# Refining a minibinder against ribosomal protein uL5

The target is large ribosomal subunit protein uL5 from Sulfolobus acidocaldarius.

Target sequence: MSMQEAKKENVMRRVVLDKVTVNIGVGESGERLQKAYQLVQELTGVKPVYTKGRKSIREFGVRKGAPIGVKATLRRQAAVEFLKKVLPAVNFRLKQSSFDNYGNVSFGIAEHVLIPGTRYDPEIGIFGMDVAITLVRPGYRTMKRKRKKASIPRRHRVTKEEAINFMKENFNVTILEG

Starting binder sequence: GEEPGAISKEDRKELIRLVIEFQIAEDRGDKEAAKRFAEILLAMLYYFRELGVHYFDYLAKEYEKFLRENQ

The two are predicted to dock like this:
């Protein structure tokens, strides 16, 4: 077996990590939302943004446009470091259903205090969060620009199997049925 | 739904409480209390493992290390 067989795939078609998005849906504005903001900033090291309700939800007292959640987006090395920090909180196990057919991977952390290295702070309390991972091919962007007038073939998207292999190989993830 | 290998809501609440109590003992320098909480936590986590719940194996490793280093 040759090294050429291990590298036959064009590097422009290699799957890479585009971003990691951390989200806490608080469902209300106020002090608890501010604490969620503080927590995400401490966990990720970046300044998060507030996310807003897109419509009024009268049964929850939410007005359109009111901030009800917190989101942070991590890229490059910061995204890698964050995933290494939080994947132990799910024992490096992701369900097969956490992966879609478009390069998106998601999982939840029910209580942030279970993330290794975190400390409970009674002023902040305990939050859950959603972690979303976006995988892409760098060659997809290059081919997209050259073919701006025509659609990009679907096989250039990251498939579910490719995303699973990426997470297994790069983050030591085990896939669970389900 | 819950994650595969999830424990009951009551057991999860107790796990969280014990994790916090361990951290409080550590922060105040109470090594004997921290060691007792780590032992209780390990017993609980091993019981979860016997039930097939491997979701918290990473925590067991942390408390095993703590007890090893703080005999």
């Amino acid at each position: 077996m040759s090294m050429q067989e291990a590298k036959k795939e064009n590097v422009m078609r290699r799957v890479v990590l585009d971003k990691v998005t951390v989200n806490i849906g608080v469902g209300e504005s106020g002090e608890r939302l501010q604490k969620a903001y503080q927590l995400v900033q401490e966990l990720t090291g970046v300044k998060p943004v507030y996310t807003k309700g897109r419509k009024s939800i009268r049964e929850f007292g939410v007005r359109k446009g009111a901030p009800i959640g917190v989101k942070a987006t991590l890229r490059r090395q910061a995204a890698v470091e964050f995933l290494k920090k939080v994947l132990p909180a799910v024992n490096f196990r992701l369900k097969q259903s956490s992966f879609d057919n478009y390069g998106n991977v998601s999982f939840g952390i029910a209580e942030h205090v279970l993330i290794p290295g975190t400390r409970y702070d009674p002023e902040i309390g305990i939050f859950g969060m959603d972690v979303a991972i976006t995988l892409v091919r760098p060659g997809y962007r290059t081919m997209k620009r050259k073919r701006k007038k025509a659609s990009i073939p679907r096989r250039h998207r990251v498939t579910k199997e490719e995303a699973i292999n990426f997470m297994k190989e790069n983050f030591n993830v085990t896939i669970l049925e389900g | 739904g819950e994650e595969p290998g999830a424990i009951s809501k009551e057991d999860r609440k107790e796990l969280i409480r014990l994790v916090i109590e361990f951290q409080i003992a550590e922060d105040r320098g109470d090594k004997e209390a921290a060691k007792r909480f780590a032992e209780i936590l390990l017993a609980m986590l091993y019981y979860f493992r016997e039930l097939g719940v491997h979701y918290f194996d990473y925590l067991a490793k942390e408390y095993e290390k703590f007890l090893r280093e703080n005999q």

All structures here, and the effect of each substitution on binding, are computed predictions rather than measurements.

## Step 1: Q23I+D27Q+E62Y

Binder residues Q23 and D27 lie in helix 1 and E62 in helix 3. Their contacts are unknown, because the starting design cannot be placed reliably on the target. The Q23I+D27Q+E62Y change is predicted to help binding greatly, and the variant becomes the best design so far.

I23 rests against target R119 and Y120. Q27 also meets target R119 and hydrogen-bonds to the Y120 backbone, while Y62 lies against target P116. The added nonpolar surface probably suits these tyrosine and proline rings, though no single substitution can take the credit.

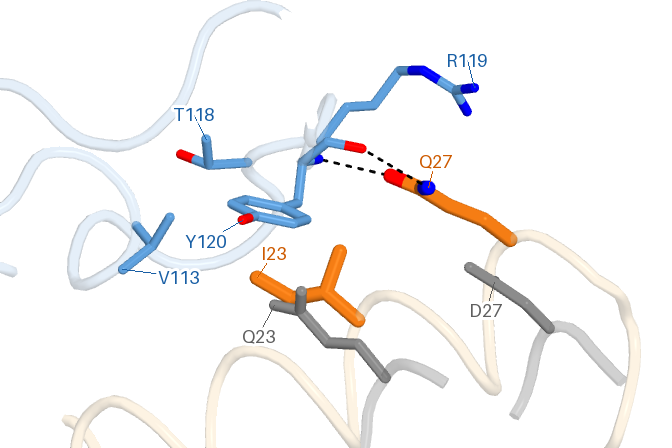
Q23I and D27Q near target V113, T118, R119 and Y120, with old side chains in gray, new ones in orange and target residues in blue. The close-ups each come from a single predicted structure, whose polar contacts are dashed; the discussion ignores those that don't recur across predictions.

## Step 2: H54K+Y58L

Binder H54, in a loop, makes a backbone hydrogen bond to target N91. Y58, in helix 3, contacts target P88, A89, N91 and P116 and hydrogen-bonds to the L114 backbone. The modelled complex with the H54K+Y58L variant is far less tight than that of the best design so far, and the pair is discarded.

The binder no longer has a dependable position. Leucine lacks tyrosine's ring and hydroxyl, which may remove an anchor, but the new lysine could also contribute.

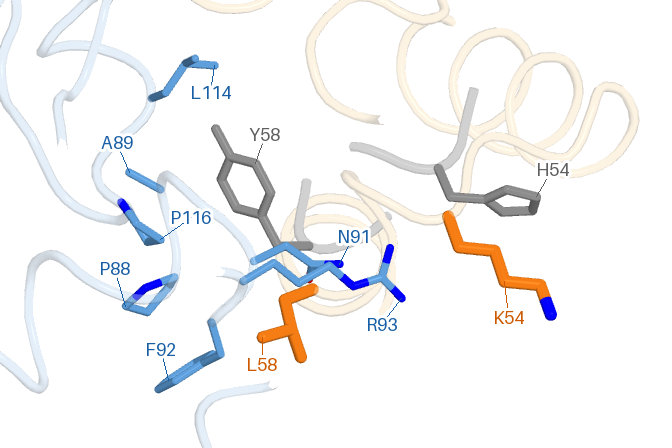
Y58L and H54K with target P88, A89, N91, R93, L114 and P116.

## Step 3: I23L+H54Q+L59M

Binder I23 touches target R119 and Y120, H54 bonds to target N91, and L59 in helix 3 only grazes target L114. In silico, the I23L+H54Q+L59M variant's affinity declines relative to the best design so far, so it is not kept.

L23 retains target Y120 but trades R119 for V113. Q54 keeps the backbone bond and adds a hydrogen bond to target R93, and M59 settles against target L114. However, binder I16 and I20 lose target V113, and binder Y58 loses target P88. The new contacts may come at the expense of better packing elsewhere.

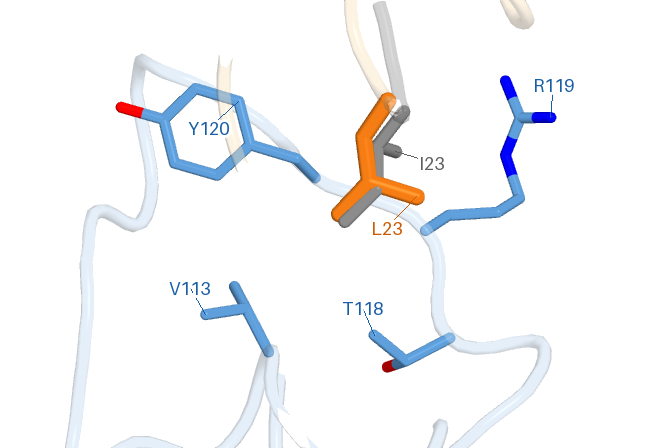
I23L beside target V113, T118, R119 and Y120.

## Step 4: I24L

Binder I24, in helix 1, leans on target Y120. With I24L, the prediction is that the binder holds the target slightly better, and the substitution is carried forward.

L24 touches the same tyrosine. Moving the side chain's branch point outward may ease the fit or favor the helix, but the contacts themselves show no difference.

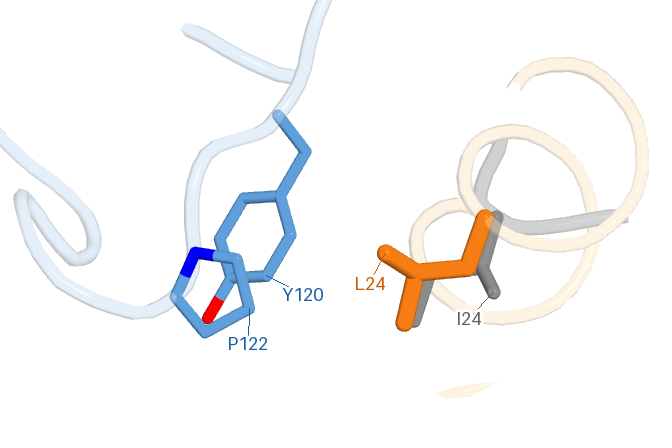
I24L next to target Y120 and P122.

## Step 5: I20S+Y55Q

Binder I20, in helix 1, contacts target V113, Y120 and I126, while loop residue Y55 brushes target N91. Variant I20S+Y55Q gives approximate parity in predicted affinity, and the best design so far stands.

S20 reaches only target Y120, Q55 packs against target N91, and binder H54 loses its bond to that asparagine. Binder E2 gains a salt bridge to target K95 and contact with target L176. Gains and losses may cancel, or the lost contacts may matter little.

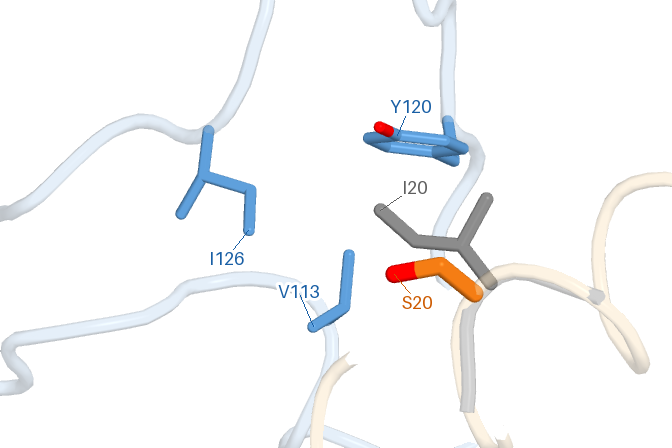
I20S facing target V113, Y120 and I126.

## Step 6: R12D+Y58F

Binder R12, in helix 1, forms a salt bridge with target E111. Y58 sits against target P88, A89 and P116 and bonds to the L114 backbone. Placed in the best design so far, R12D+Y58F shifts predicted binding very unfavorably and is dropped.

D12 puts a negative charge beside target E111. F58 keeps both prolines but loses target A89 and the L114 bond, engaging target N91 and F92 instead. Charge repulsion and the missing hydroxyl are both plausible causes, and this step cannot separate them.

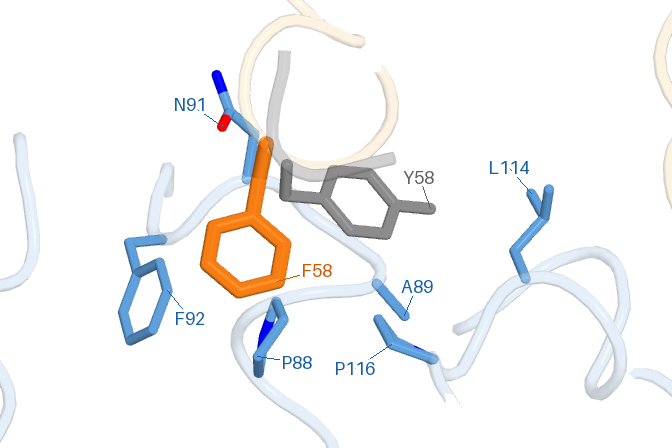
Y58F among target P88, A89, N91, F92, L114 and P116.

## Step 7: Q27E+A43P+Y55D

Binder Q27 contacts target R119 and the Y120 backbone. A43, in helix 2, has no lasting target contact, and Y55 only skims target N91. The Q27E+A43P+Y55D change is expected to hurt binding and is set aside.

All three positions keep their contact patterns, so these do not explain the loss. Proline cannot donate a backbone hydrogen bond and may disturb helix 2, although the added negative charges could also matter.

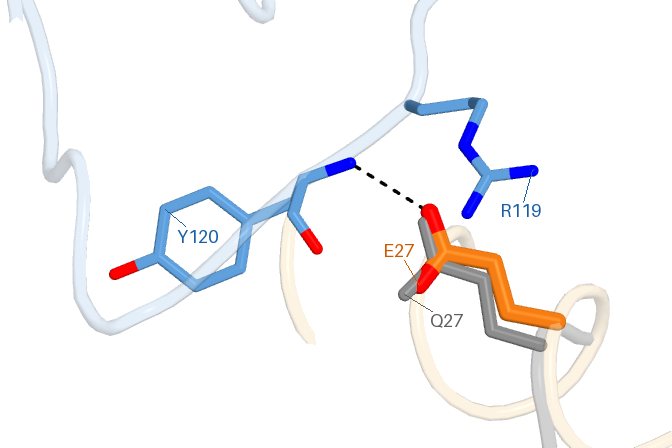
Q27E alongside target R119 and Y120.

## Step 8: I20M+H54W

Binder I20 lies against target V113, Y120 and I126, and H54 has its backbone bond to target N91. The complex with the I20M+H54W variant is computed to be much weaker than that of the best design so far, which is retained.

M20 loses target V113, and W54 makes only glancing contact with target N91. Step 5 loses similar contacts without a net penalty, so difficulty accommodating the longer methionine or the bulky tryptophan is a possible explanation.

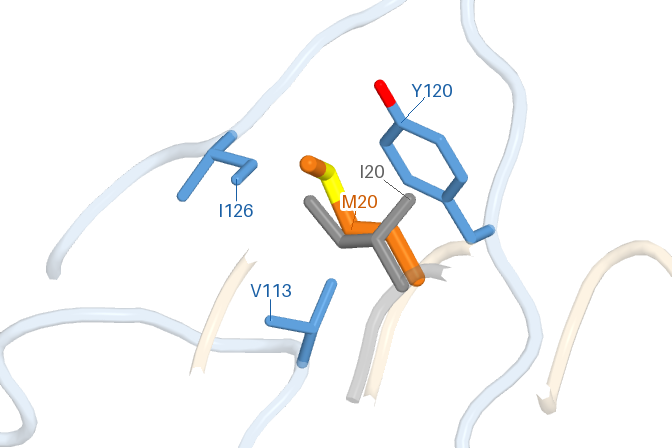
I20M with target V113, Y120 and I126.

## Step 9: E3Q+I23Y+Q27D

Binder E3, in the N-terminal loop, touches target K95, while I23 and Q27 both engage target R119 and Y120. In silico, the E3Q+I23Y+Q27D variant's affinity falls far below that of the best design so far, and it is rejected.

No reliable binding arrangement emerges. Tyrosine may be too broad for binder position 23, and aspartate too short to reproduce the hydrogen bond of Q27.

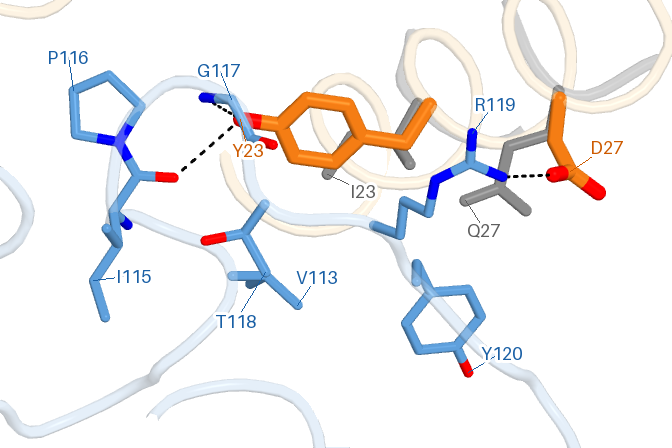
I23Y and Q27D near target V113 and the stretch from I115 to Y120.

## Step 10: I23W+Y62T

Binder I23 rests on target R119 and Y120, and Y62 covers target P116 and G117. For I23W+Y62T, the prediction is that the variant binds the target far worse, so neither substitution is kept.

The binder's placement is again uncertain. Tryptophan may crowd its site, while the small threonine probably cannot replace a ring lying against proline.

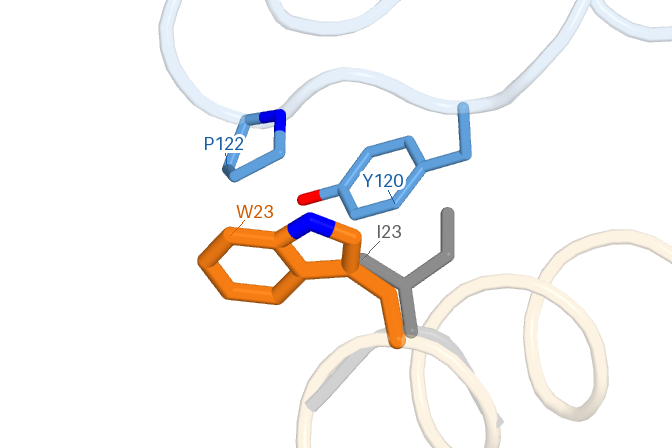
I23W with target Y120 and P122, the old binder superimposed on the new pose.

## Step 11: E3Q+I23E+Q27H

Binder E3 again starts against target K95, with I23 and Q27 at target R119 and Y120. Variant E3Q+I23E+Q27H gives a large loss in predicted affinity and goes no further.

The modelled complex is too uncertain to assign contacts. Glutamate might seem a partner for target R119, but position 23 may instead hold its charge against nonpolar surface and backbone carbonyls. The other substitutions may share the blame.

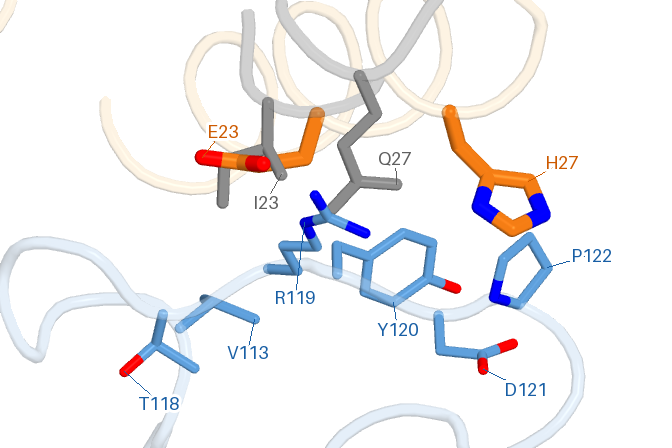
I23E and Q27H near target V113 and the stretch from T118 to P122.

## Step 12: I23H

Here binder I23, the neighbor of target R119 and Y120, changes alone. Introduced into the best design so far, I23H shifts computed binding sharply for the worse, and isoleucine stays.

H23 keeps target Y120 and gains a hydrogen bond to the T118 backbone, but loses R119. Binder I20 also loses target V113. A rigid polar ring apparently fits poorly here, and a new hydrogen bond does not compensate.

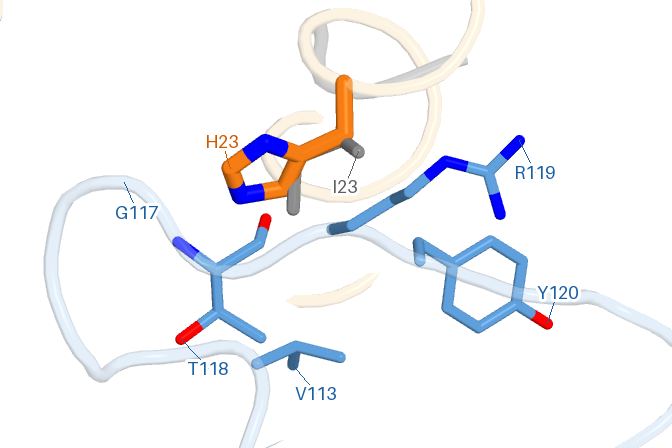
I23H beside target V113, G117, T118, R119 and Y120.

## Step 13: Y47R+K65E

Neither binder Y47, in helix 2, nor K65, in helix 3, touches the target consistently. The Y47R+K65E change is predicted to help binding, and this variant becomes the best design so far.

R47 and E65 make no persistent target contact either, so direct interactions do not explain the gain. An effect on the binder's own fold or charge distribution is possible.

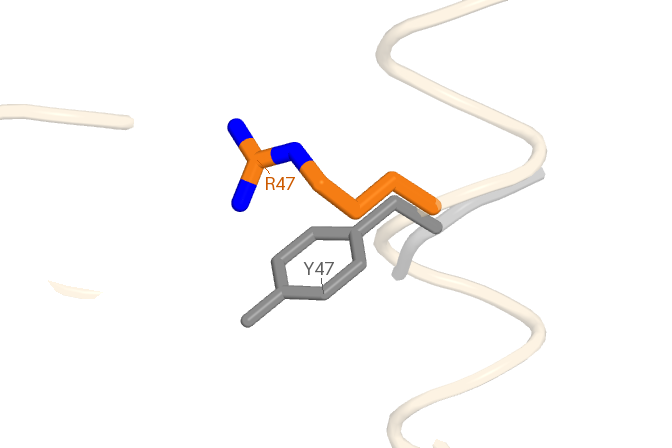
Y47R, with no target residue near enough to be drawn.

## Step 14: E2P+I23K+K61E

Binder loop residue E2 grazes target R93, I23 contacts target R119 and Y120, and K61 in helix 3 has no regular target partner. The modelled complex with the E2P+I23K+K61E variant is about as tight as that of the best design so far, which remains in place.

P2 and E61 form no lasting target contacts. K23 packs against target V113, T118 and Y120, and hydrogen-bonds to the backbones of V113, I115 and T118 and to the T118 side chain. Binder E3 gains a salt bridge to target R93, but binder I16 loses target V113 and L114, and binder V19 loses V113. Lysine's flexible stem may stand in for isoleucine, with its new bonds offsetting the lost packing.

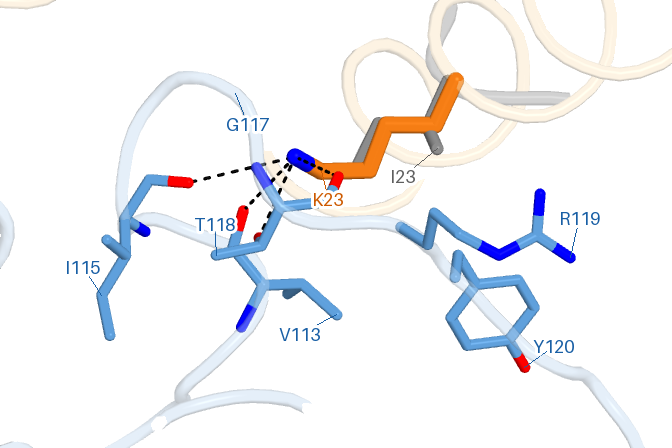
I23K among target V113, I115, G117, T118, R119 and Y120.

## The final design

The best design overall comes from step 13 and carries Q23I+I24L+D27Q+Y47R+E62Y+K65E. It is predicted to bind far better than the start, with a confidently modelled interface.

Final binder sequence: GEEPGAISKEDRKELIRLVIEFILAEQRGDKEAAKRFAEILLAMLYRFRELGVHYFDYLAKYYEEFLRENQ

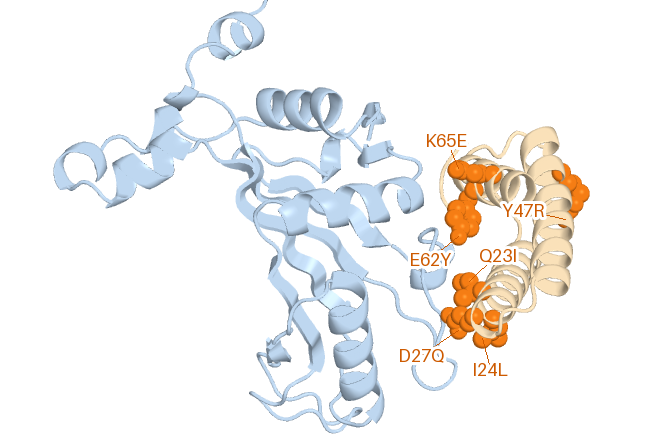
The whole final complex, with the target in pale blue, the binder in pale orange and side chains that differ from the start as orange spheres.

## What this target wants from a binder

The predictions favor an aliphatic face on helix 1, where binder I16, V19, I20, I23 and L24 together cover target V113, L114, Y120 and I126. Polar residues flank it, with binder R12 pairing with target E111 and binder Q27 bonding to the target Y120 backbone. Leucine has a slight edge at position 24. Isoleucine suits positions 20 and 23, although serine at 20 and lysine at 23 are each tolerated alongside other substitutions.

On helix 3, the predictions favor two tyrosines. Y58 lies against target P88, A89 and P116 and bonds to the L114 backbone, and Y62 also covers that last proline. In the preceding loop, binder H54 bonds to target N91, while binder Y55 meets target V90 and bonds to the A89 backbone. Binder R47 and E65 are favored as a pair, without steady target contact.

The clearest thing to avoid is histidine at binder position 23. Other warnings come from combined substitutions and are less certain: large rings or glutamate at 23, aspartate at 12 or 27, proline in helix 2, and replacement of H54, Y58 or Y62.